The target was the cnidarian restricted protein of Clytia hemisphaerica.

Target sequence: KSVELMTNTGVKVMTTTMAQAKVCKSAGQAVTYLMKRMYTLQRLANSTLSETSELGYEQLPEDETLAIQGFAICTLRNADGNLLTNAYLNHLMHSVCGQARFYLLNNKKWKVKLEEGRMR

Starting minibinder sequence: MLSREEMKILLPIAEKEYGIVVKELQKIVDANEDDEDAPENKSDATFELFYISGQLYDLILILQRRLQ

Computed backbone of the complex, before any changes:
């Protein structure tokens, strides 16, 4: 079953995905988890948040990245209790793309939780 | 805009820095291989290393392409 990740965005995730994102201990964990559930390793490794790329990376759909950021701002907090910013979340999402490139390039196992505590 | 000579100087520097960052990331990832929330969620420093690694990787590819 699916729910909107952020109200009035049309961006939907499975209810189990949202529930797991809500129990993450940090924004980094939640953003990483959401992106790993919404996109494949290969998709992330070939993606950027920037509108243009000399290397031909595809921009992640802006409605989806904004929905992730909106979810995080409304639901999550920094480890130090400060409110999250779109700029910081954008930086985290770029880092996830870098992580995907690293894992693909180095043949590391890309793990994604499917249920509470289980890995695929 | 970088000249061709500047790019020839920058490429080996970027490759060296990338190697250092990749070595550190490999240690972190391998040390946490059994942890389901492994390196992507352990510290801001780890997130920064992944960000830097992605930027260096892209820079190296861009320089290699331009120097062909």
């Amino acid at each position: 079953k699916s729910v909107e990740l952020m109200t009035n965005t049309g961006v939907k995730v499975m209810t189990t995905t949202m529930a797991q994102a809500k129990v993450c201990k940090s924004a980094g964990q939640a953003v990483t988890y959401l992106m790993k559930r919404m996109y494949t390793l290969q998709r992330l490794a070939n993606s950027t948040l920037s509108e243009t790329s000399e290397l031909g990376y595809e921009q992640l759909p802006e409605d989806e990245t904004l929905a992730i950021q909106g979810f995080a701002i409304c639901t999550l907090r920094n480890a130090d209790g400060n409110l999250l910013t779109n700029a910081y979340l954008n930086h985290l999402m770029h880092s996830v793309c870098g992580q995907a490139r690293f894992y693909l390039l180095n043949n590391k196992k890309w793990k994604v939780k499917l249920e509470e505590g289980r890995m695929r | 805009m970088l000249s061709r000579e500047e790019m020839k100087i920058l490429l080996p520097i970027a490759e060296k820095e990338y190697g250092i960052v990749v070595k550190e990331l490999q240690k972190i990832v391998d040390a946490n291989e059994d942890d389901e929330d492994a390196p992507e969620n352990k510290s801001d420093a780890t997130f920064e290393l992944f960000y830097i690694s992605g930027q260096l990787y892209d820079l190296i590819l861009i320089l290699q392409r331009r120097l062909q």

Nothing was measured in the laboratory: the structures were predicted, and each effect was judged from the computed interface.

The first round put glutamine in place of Val29, a residue of the binder's first helix that lay against the target's Tyr103 and Lys108. The modelled interface was essentially unchanged, and valine stayed. Glutamine kept both neighbours and hydrogen bonded to Tyr103, but other contacts disappeared, including the salt bridge from binder Asp30 to Lys108. Gain and loss may have cancelled.

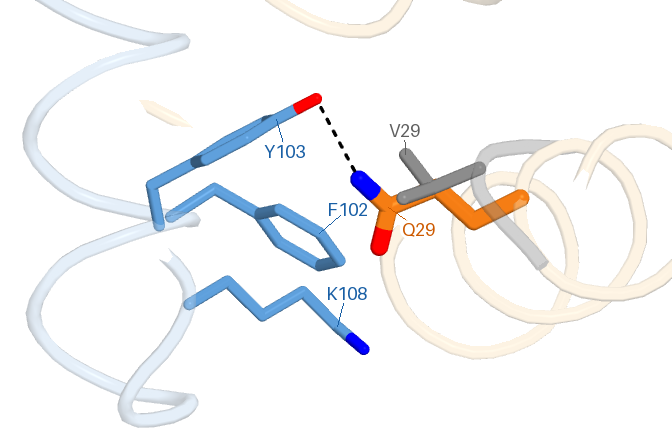
Glutamine (orange) in place of Val29 (gray), with the target's Phe102, Tyr103 and Lys108 in blue. The close-ups each come from a single predicted structure, whose polar contacts are dashed; the description keeps to bonds found in a majority of the models.

The second round tried threonine in place of Ser3, a loop residue near the binder's amino terminus with no lasting target contact. The modelled interface improved, making this design the running best. Threonine did not engage the target either, and although binder Glu36 now leaned on the target's Lys111, the contacts did not explain the gain.

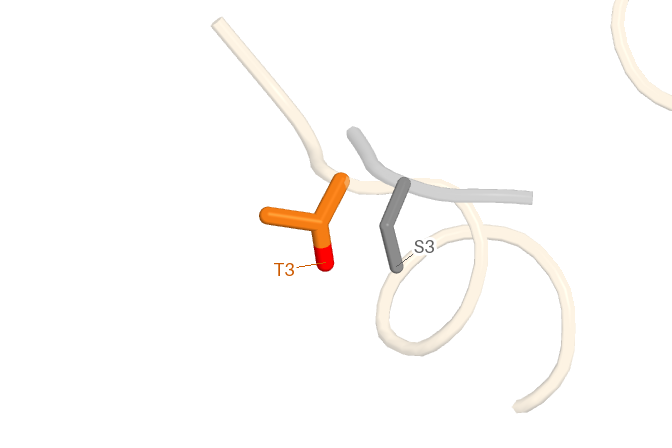
Threonine in place of Ser3, with no target residue near enough to show.

Next came arginine in place of Leu25, which rested on the target's Phe102 from the binder's first helix. The modelled interface deteriorated sharply, and leucine was retained. Arginine still met Phe102, but binder Val29 and Phe50 left the target's Tyr103, and binder Asp30 lost its salt bridge. A long, charged side chain probably suited this aromatic patch poorly.

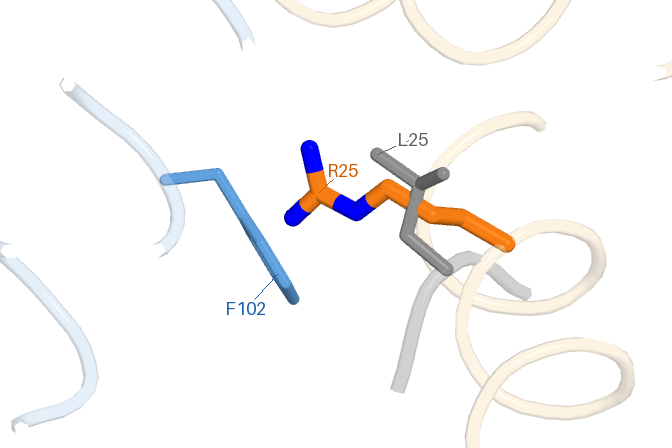
Arginine in place of Leu25, beside the target's Phe102.

Round four placed tryptophan in place of Glu40, which reached from the loop between the binder's helices to touch the target's Thr32 and pair with its Lys36. A large deterioration of the modelled interface followed, and the mutation was dropped. Tryptophan lay against the target's Tyr103 instead, and binder Phe50 lost its own contact there. The bulky ring seemed to disturb existing packing while giving up a salt bridge.

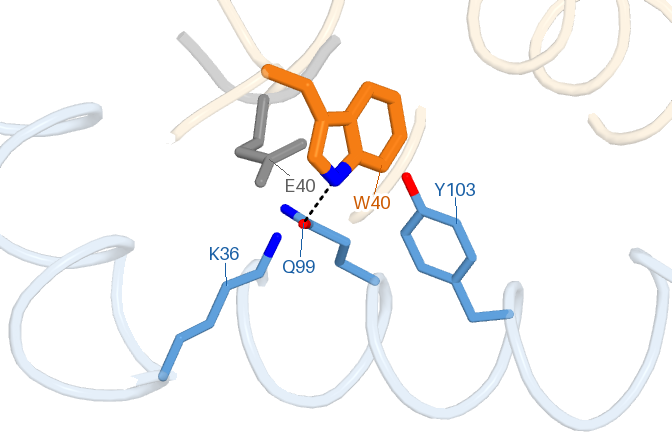
Tryptophan in place of Glu40, with the old binder overlaid on the new pose, near the target's Lys36, Gln99 and Tyr103.

The fifth round introduced tyrosine in place of Phe50, which sat in the binder's second helix against the target's Gln99, Phe102 and Tyr103. The modelled interface held level, so phenylalanine remained. Tyrosine kept the same partners, and the binder's loop gained hydrogen bonds to the target's Thr32 and Gln99. The shared aromatic ring appeared to matter more than the hydroxyl.

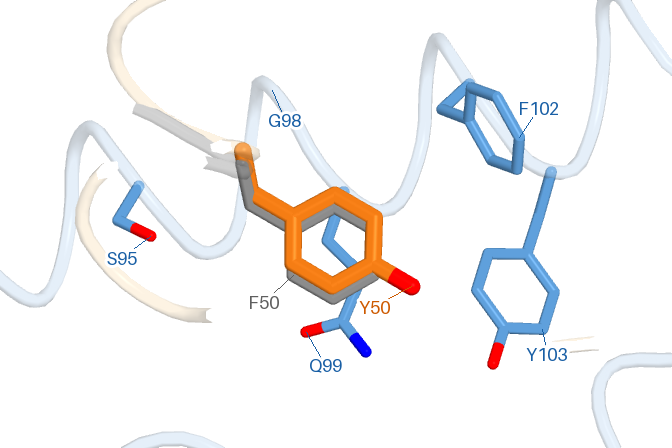
Tyrosine in place of Phe50, among the target's Gln99, Phe102 and Tyr103.

Round six combined isoleucine in place of Glu48 with tyrosine in place of Asp58, both in the second helix. Glu48 had touched and hydrogen bonded to the target's His91. Asp58 had lain against the target's Leu55 and Tyr57, hydrogen bonding to the latter and forming a salt bridge with target Arg101. The modelled interface deteriorated severely, and both mutations were discarded. The binder could no longer be placed reliably, so no new contacts could be read. Lost polar pairing was a plausible cause, though neither mutation was tested alone.

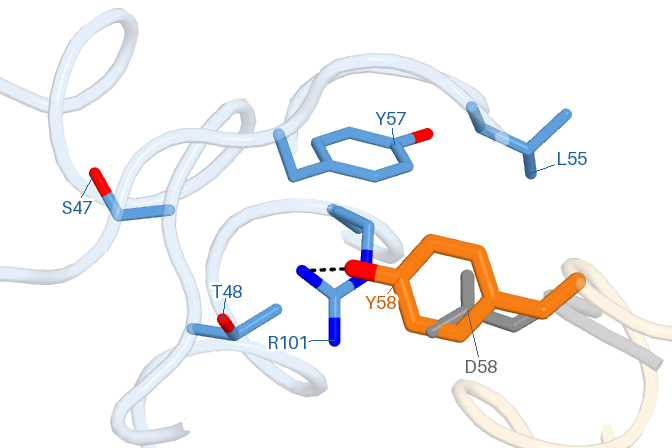
Tyrosine in place of Asp58, with the target's Leu55, Tyr57 and Arg101.

In the same helix, round seven brought methionine in place of Phe47 and arginine in place of the binder's Tyr57. Phe47 had touched the target's Gly28 and Leu92, with a backbone hydrogen bond to its Ser95, while the tyrosine met target Leu105. The modelled interface improved, and both mutations were carried forward. Methionine kept the backbone bond without the ring's packing, arginine still lay on Leu105, and binder Asp35 gained a backbone hydrogen bond to target Lys111. Flexible side chains may have fitted more easily, but the credit could not be divided.

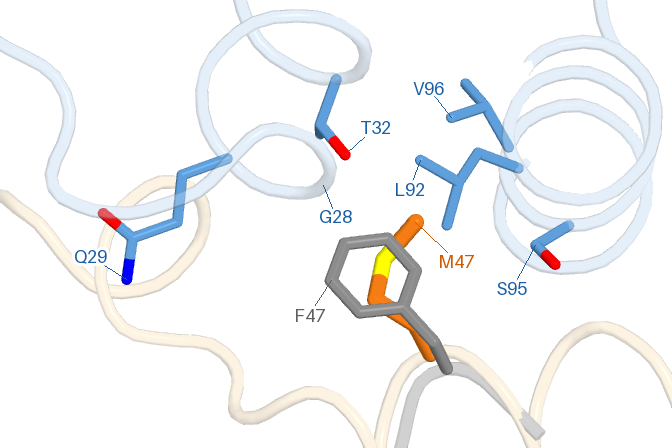
Methionine in place of Phe47, near the target's Gly28, Leu92, Ser95 and Val96.

The eighth round tested asparagine in place of Asp37, a loop residue that only grazed the target's Lys113. This made no appreciable difference to the modelled interface and was not adopted. Asparagine found no regular partner, although binder Met47 settled against the target's Ser95 and Val96. The charge at position 37 seemed dispensable.

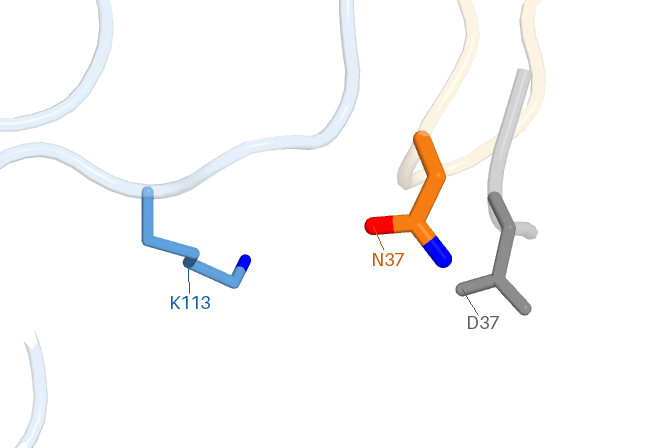
Asparagine in place of Asp37, with the target's Lys113.

Round nine paired phenylalanine in place of Asp58 with leucine in place of Ile62. These second-helix residues faced a target loop, Asp58 meeting its Leu55 and Tyr57, and Ile62 its Glu54 and Leu55. The modelled interface deteriorated greatly, and the pair was rejected. Phenylalanine kept the packing but lost the hydrogen bond to Tyr57, while leucine reached only Glu54. Together with round six, this suggested a preference for a small polar residue at position 58, though a second mutation clouded each result.

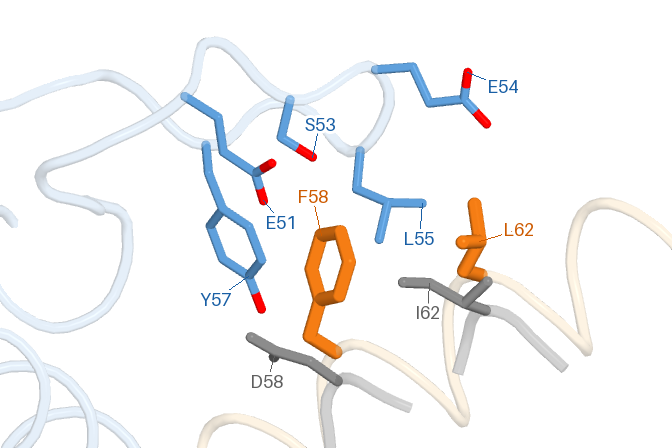
Phenylalanine in place of Asp58 and leucine in place of Ile62, facing the target's Glu54, Leu55 and Tyr57.

Asparagine in place of Asp37 returned in round ten, alongside arginine in place of Gln55 in the second helix. Asp37 had brushed the target's Lys113, and Gln55 had no persistent partner. The modelled interface stayed much the same, and the running best stood. Neither new side chain engaged the target, which probably explained the indifference.

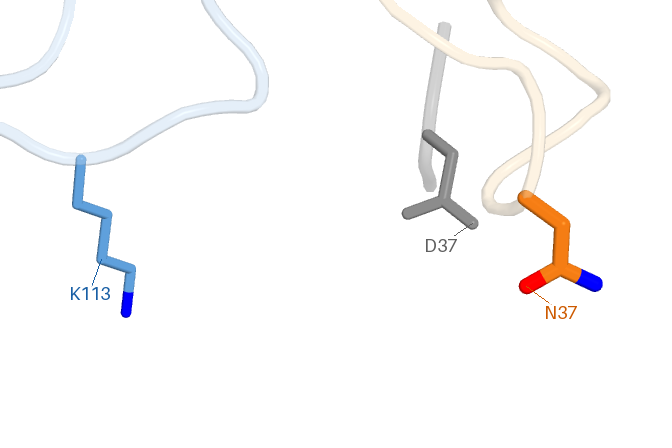
Asparagine in place of Asp37, near the target's Lys113.

Round eleven used glutamate in place of Asp30, the first-helix residue that formed a salt bridge with the target's Lys108. The modelled interface neither improved nor deteriorated noticeably, and aspartate was kept. The longer acid made no stable contact, suggesting that this bridge contributed little, as is common for exposed charge pairs.

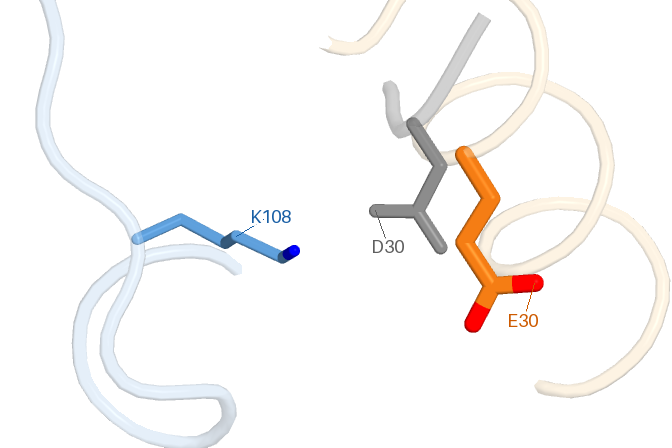
Glutamate in place of Asp30, beside the target's Lys108.

The twelfth round put glutamate in place of Asp35, a loop residue with a backbone hydrogen bond to the target's Lys111. The modelled interface fared about the same, and the mutation was set aside. The bond vanished, but binder Asp37 came to rest on Lys111, so the loop may simply have traded contacts.

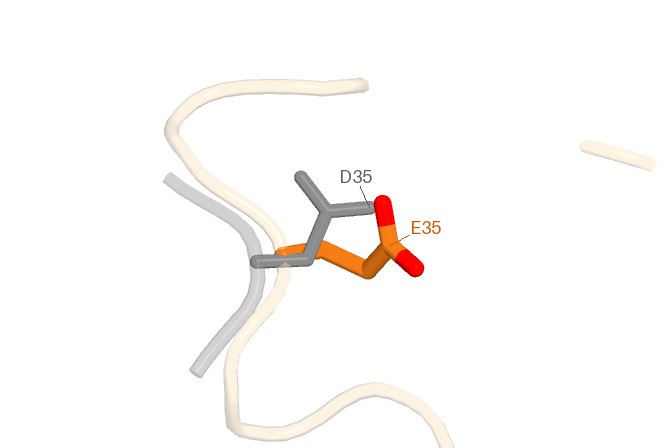
Glutamate in place of Asp35, with no target residue close enough to draw.

Round thirteen altered the loop with leucine in place of Glu36 and threonine in place of Glu40. In the running best, Glu36 only skimmed the target's Lys111 and Glu40 had no consistent partner. The modelled interface deteriorated, and neither mutation was kept. Leucine reached the target's Trp110 and Met119, and threonine made a backbone hydrogen bond to its Gln29. However, the binder shifted, and its Val29 and Asp30 parted from target Lys108. The new loop contacts perhaps came at the expense of the first helix's seating.

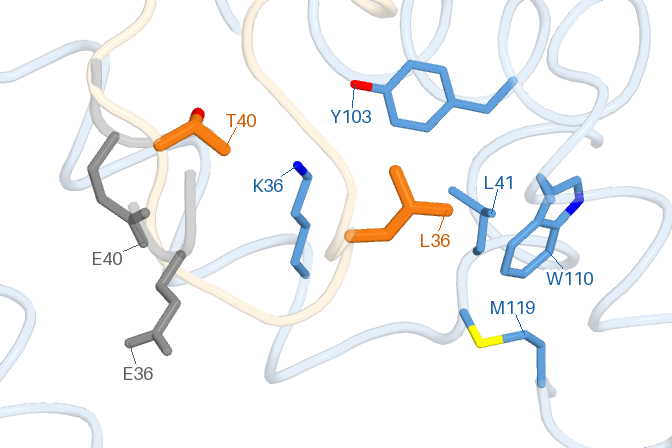
Leucine in place of Glu36 and threonine in place of Glu40, with the old binder overlaid on the new pose, near the target's Lys36, Trp110 and Met119.

Round fourteen comprised methionine in place of Leu25, tyrosine in place of Pro39 and leucine in place of Arg65. Leu25 had rested on target Phe102, Pro39 in the loop had grazed target Lys36 and Lys111, and Arg65 in the second helix had hydrogen bonded to the backbone of target Glu54. The modelled interface deteriorated steeply, and all were discarded. Methionine still met Phe102, tyrosine found no lasting partner, and leucine merely brushed Glu54. The lost hydrogen bond or the loss of proline's rigidity might have been responsible, although methionine could not be excluded.

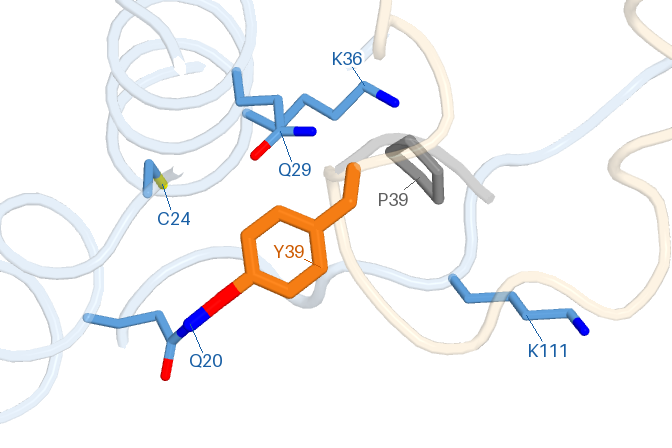
Tyrosine in place of Pro39, with the target's Gln29, Lys36 and Lys111.

Round fifteen brought serine in place of Gln26 and arginine in place of Lys27 in the first helix, with asparagine in place of Asp37. Gln26 had touched the target's Phe102 and hydrogen bonded to its Asn106, Lys27 had no regular partner, and Asp37 grazed target Lys113. The result was an improved modelled interface, and all three entered the running best. Serine only skimmed the target's Phe102 and Lys108, and the others made no stable contact. Binder Pro39, however, gained packing against target Trp110 and a backbone hydrogen bond to target Gln99. Better seating of the loop was a possible reason, although asparagine alone had earlier been neutral.

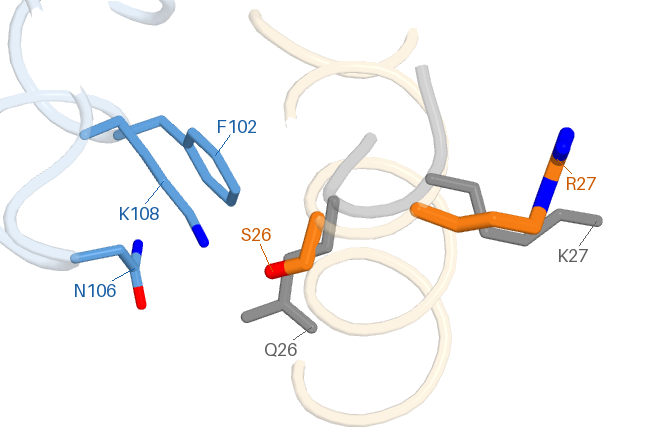
Serine in place of Gln26 and arginine in place of Lys27, near the target's Phe102, Asn106 and Lys108.

The sixteenth round tried tryptophan in place of Pro39 and leucine in place of Arg57. Pro39 now nestled among the target's Lys36, Tyr103 and Trp110 and bonded to its Gln99, while Arg57 lay on target Leu105. The modelled interface deteriorated heavily, leaving the running best as it was. Tryptophan spread over a wider target surface, including Thr32, Leu41, Leu44 and Ala100, but lost Trp110 and the backbone bond. Leucine touched the target's Arg101 and Leu105. As in round fourteen, an aromatic residue may have distorted a loop shaped by proline, though its effect was not isolated.

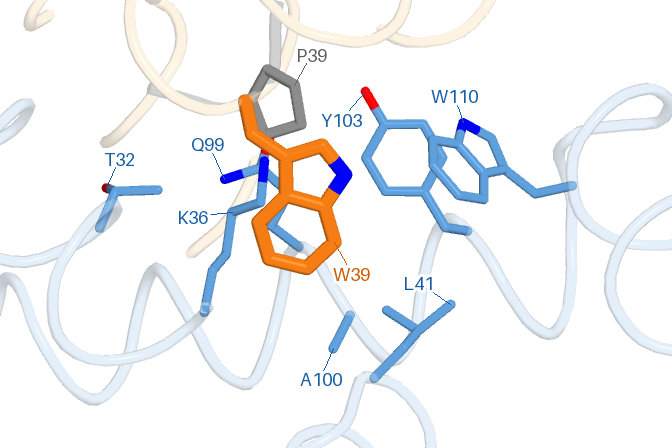
Tryptophan in place of Pro39, among the target's Lys36, Gln99, Tyr103 and Trp110.

Round seventeen combined alanine in place of Asp30 with histidine in place of Arg65, residues that had bonded to the target's Lys108 and Glu54 backbone respectively. The modelled interface deteriorated, and both mutations were dropped. Neither new residue held a target contact, and binder Val22 and Val29 came away from target Phe102. Since the Asp30 bridge had been lost harmlessly in round eleven, the likelier cause was that histidine lacked arginine's reach.

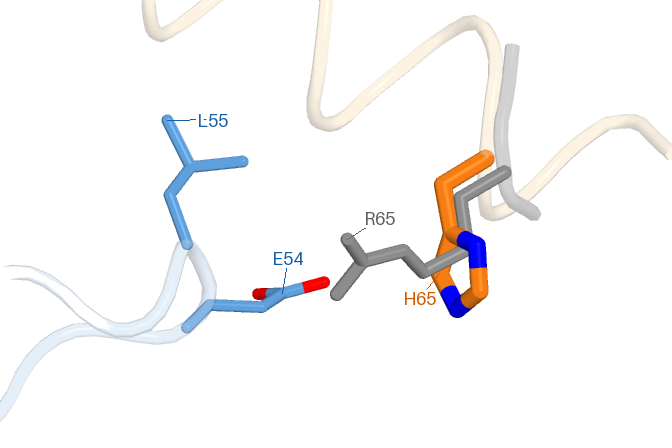
Histidine in place of Arg65, beside the target's Glu54 and Leu55.

In round eighteen the mutation was alanine in place of Lys42, a loop residue in glancing contact with the target's Gln99 and Tyr103. The modelled interface improved, and alanine joined the running best. It only brushed Gln99, so no new contact accounted for the gain. Removing a mobile positive charge near a lysine-rich target surface may have helped.

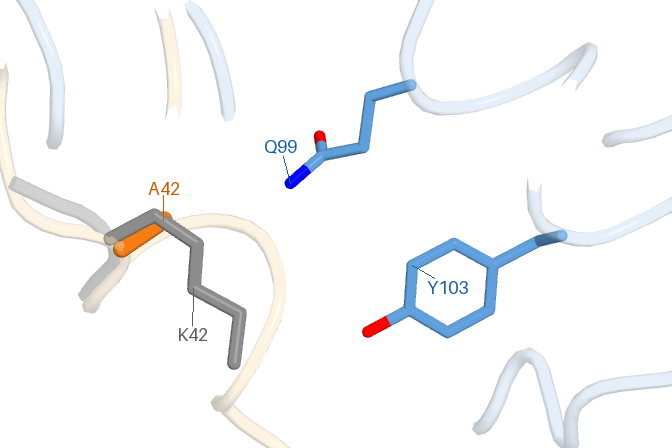
Alanine in place of Lys42, with the target's Gln99 and Tyr103.

Round nineteen examined histidine in place of Leu25, the first-helix neighbour of the target's Phe102. The modelled interface deteriorated by a wide margin, and leucine stayed. Histidine still touched Phe102, but binder Glu33 lost a salt bridge to target Lys109, and binder Pro39 lost its packing against target Lys36 and its bond to target Gln99. As with arginine, a polar side chain appeared a poor substitute for leucine even when the contact survived.

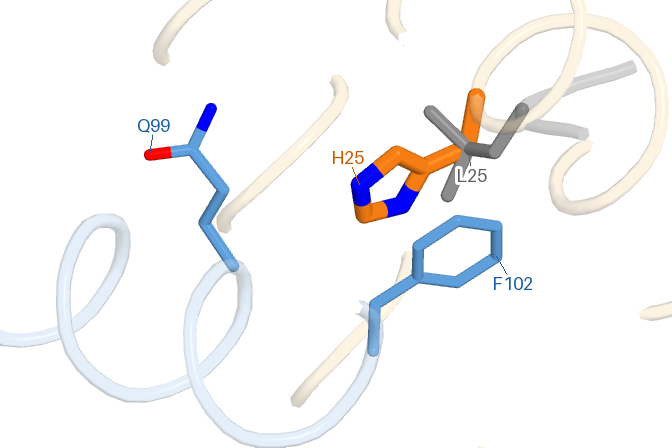
Histidine in place of Leu25, near the target's Gln99 and Phe102.

The best design overall came from round eighteen. It carried Thr3, Ser26, Arg27, Asn37, Ala42, Met47 and Arg57, and its modelled interface was confidently predicted and greatly improved over the start.

Final sequence: MLTREEMKILLPIAEKEYGIVVKELSRIVDANEDDENAPENASDATMELFYISGQLRDLILILQRRLQ

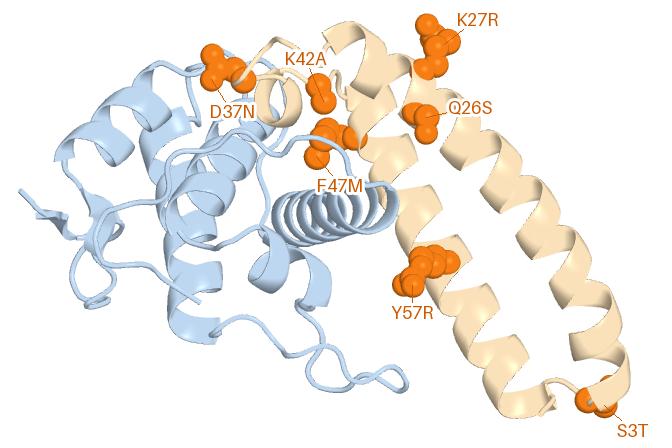
The final complex, with the target pale blue, the binder pale orange and the side chains that differ from the start as orange spheres.

Overall, the predictions favoured nonpolar cover for the target's Phe102 and Tyr103, supplied by binder Val22, Leu25, Val29 and Phe50, with tyrosine tolerated at position 50 and glutamine at 29. Along the target helix from His91 to Leu105, they favoured a design with flexible Met47 and Arg57, hydrogen-bonding Glu48 and aromatic Tyr51. The target loop bearing Glu54, Leu55 and Tyr57 was best matched by binder Asp58, aliphatic Leu61 and Ile62, and the long, positive Arg65 and Arg66. In the binder's loop, the preferred residues were proline at 39, glutamate at 40 facing target Lys36, and a small alanine at 42.

The predictions most clearly disfavoured arginine or histidine at binder position 25 and tryptophan at 40. On the less certain evidence of combined mutations, they also disfavoured aromatic residues at 39 and 58 and the removal of Arg65. Bulky side chains that found new contacts generally fared worse in the models than designs that preserved the existing packing and hydrogen bonds.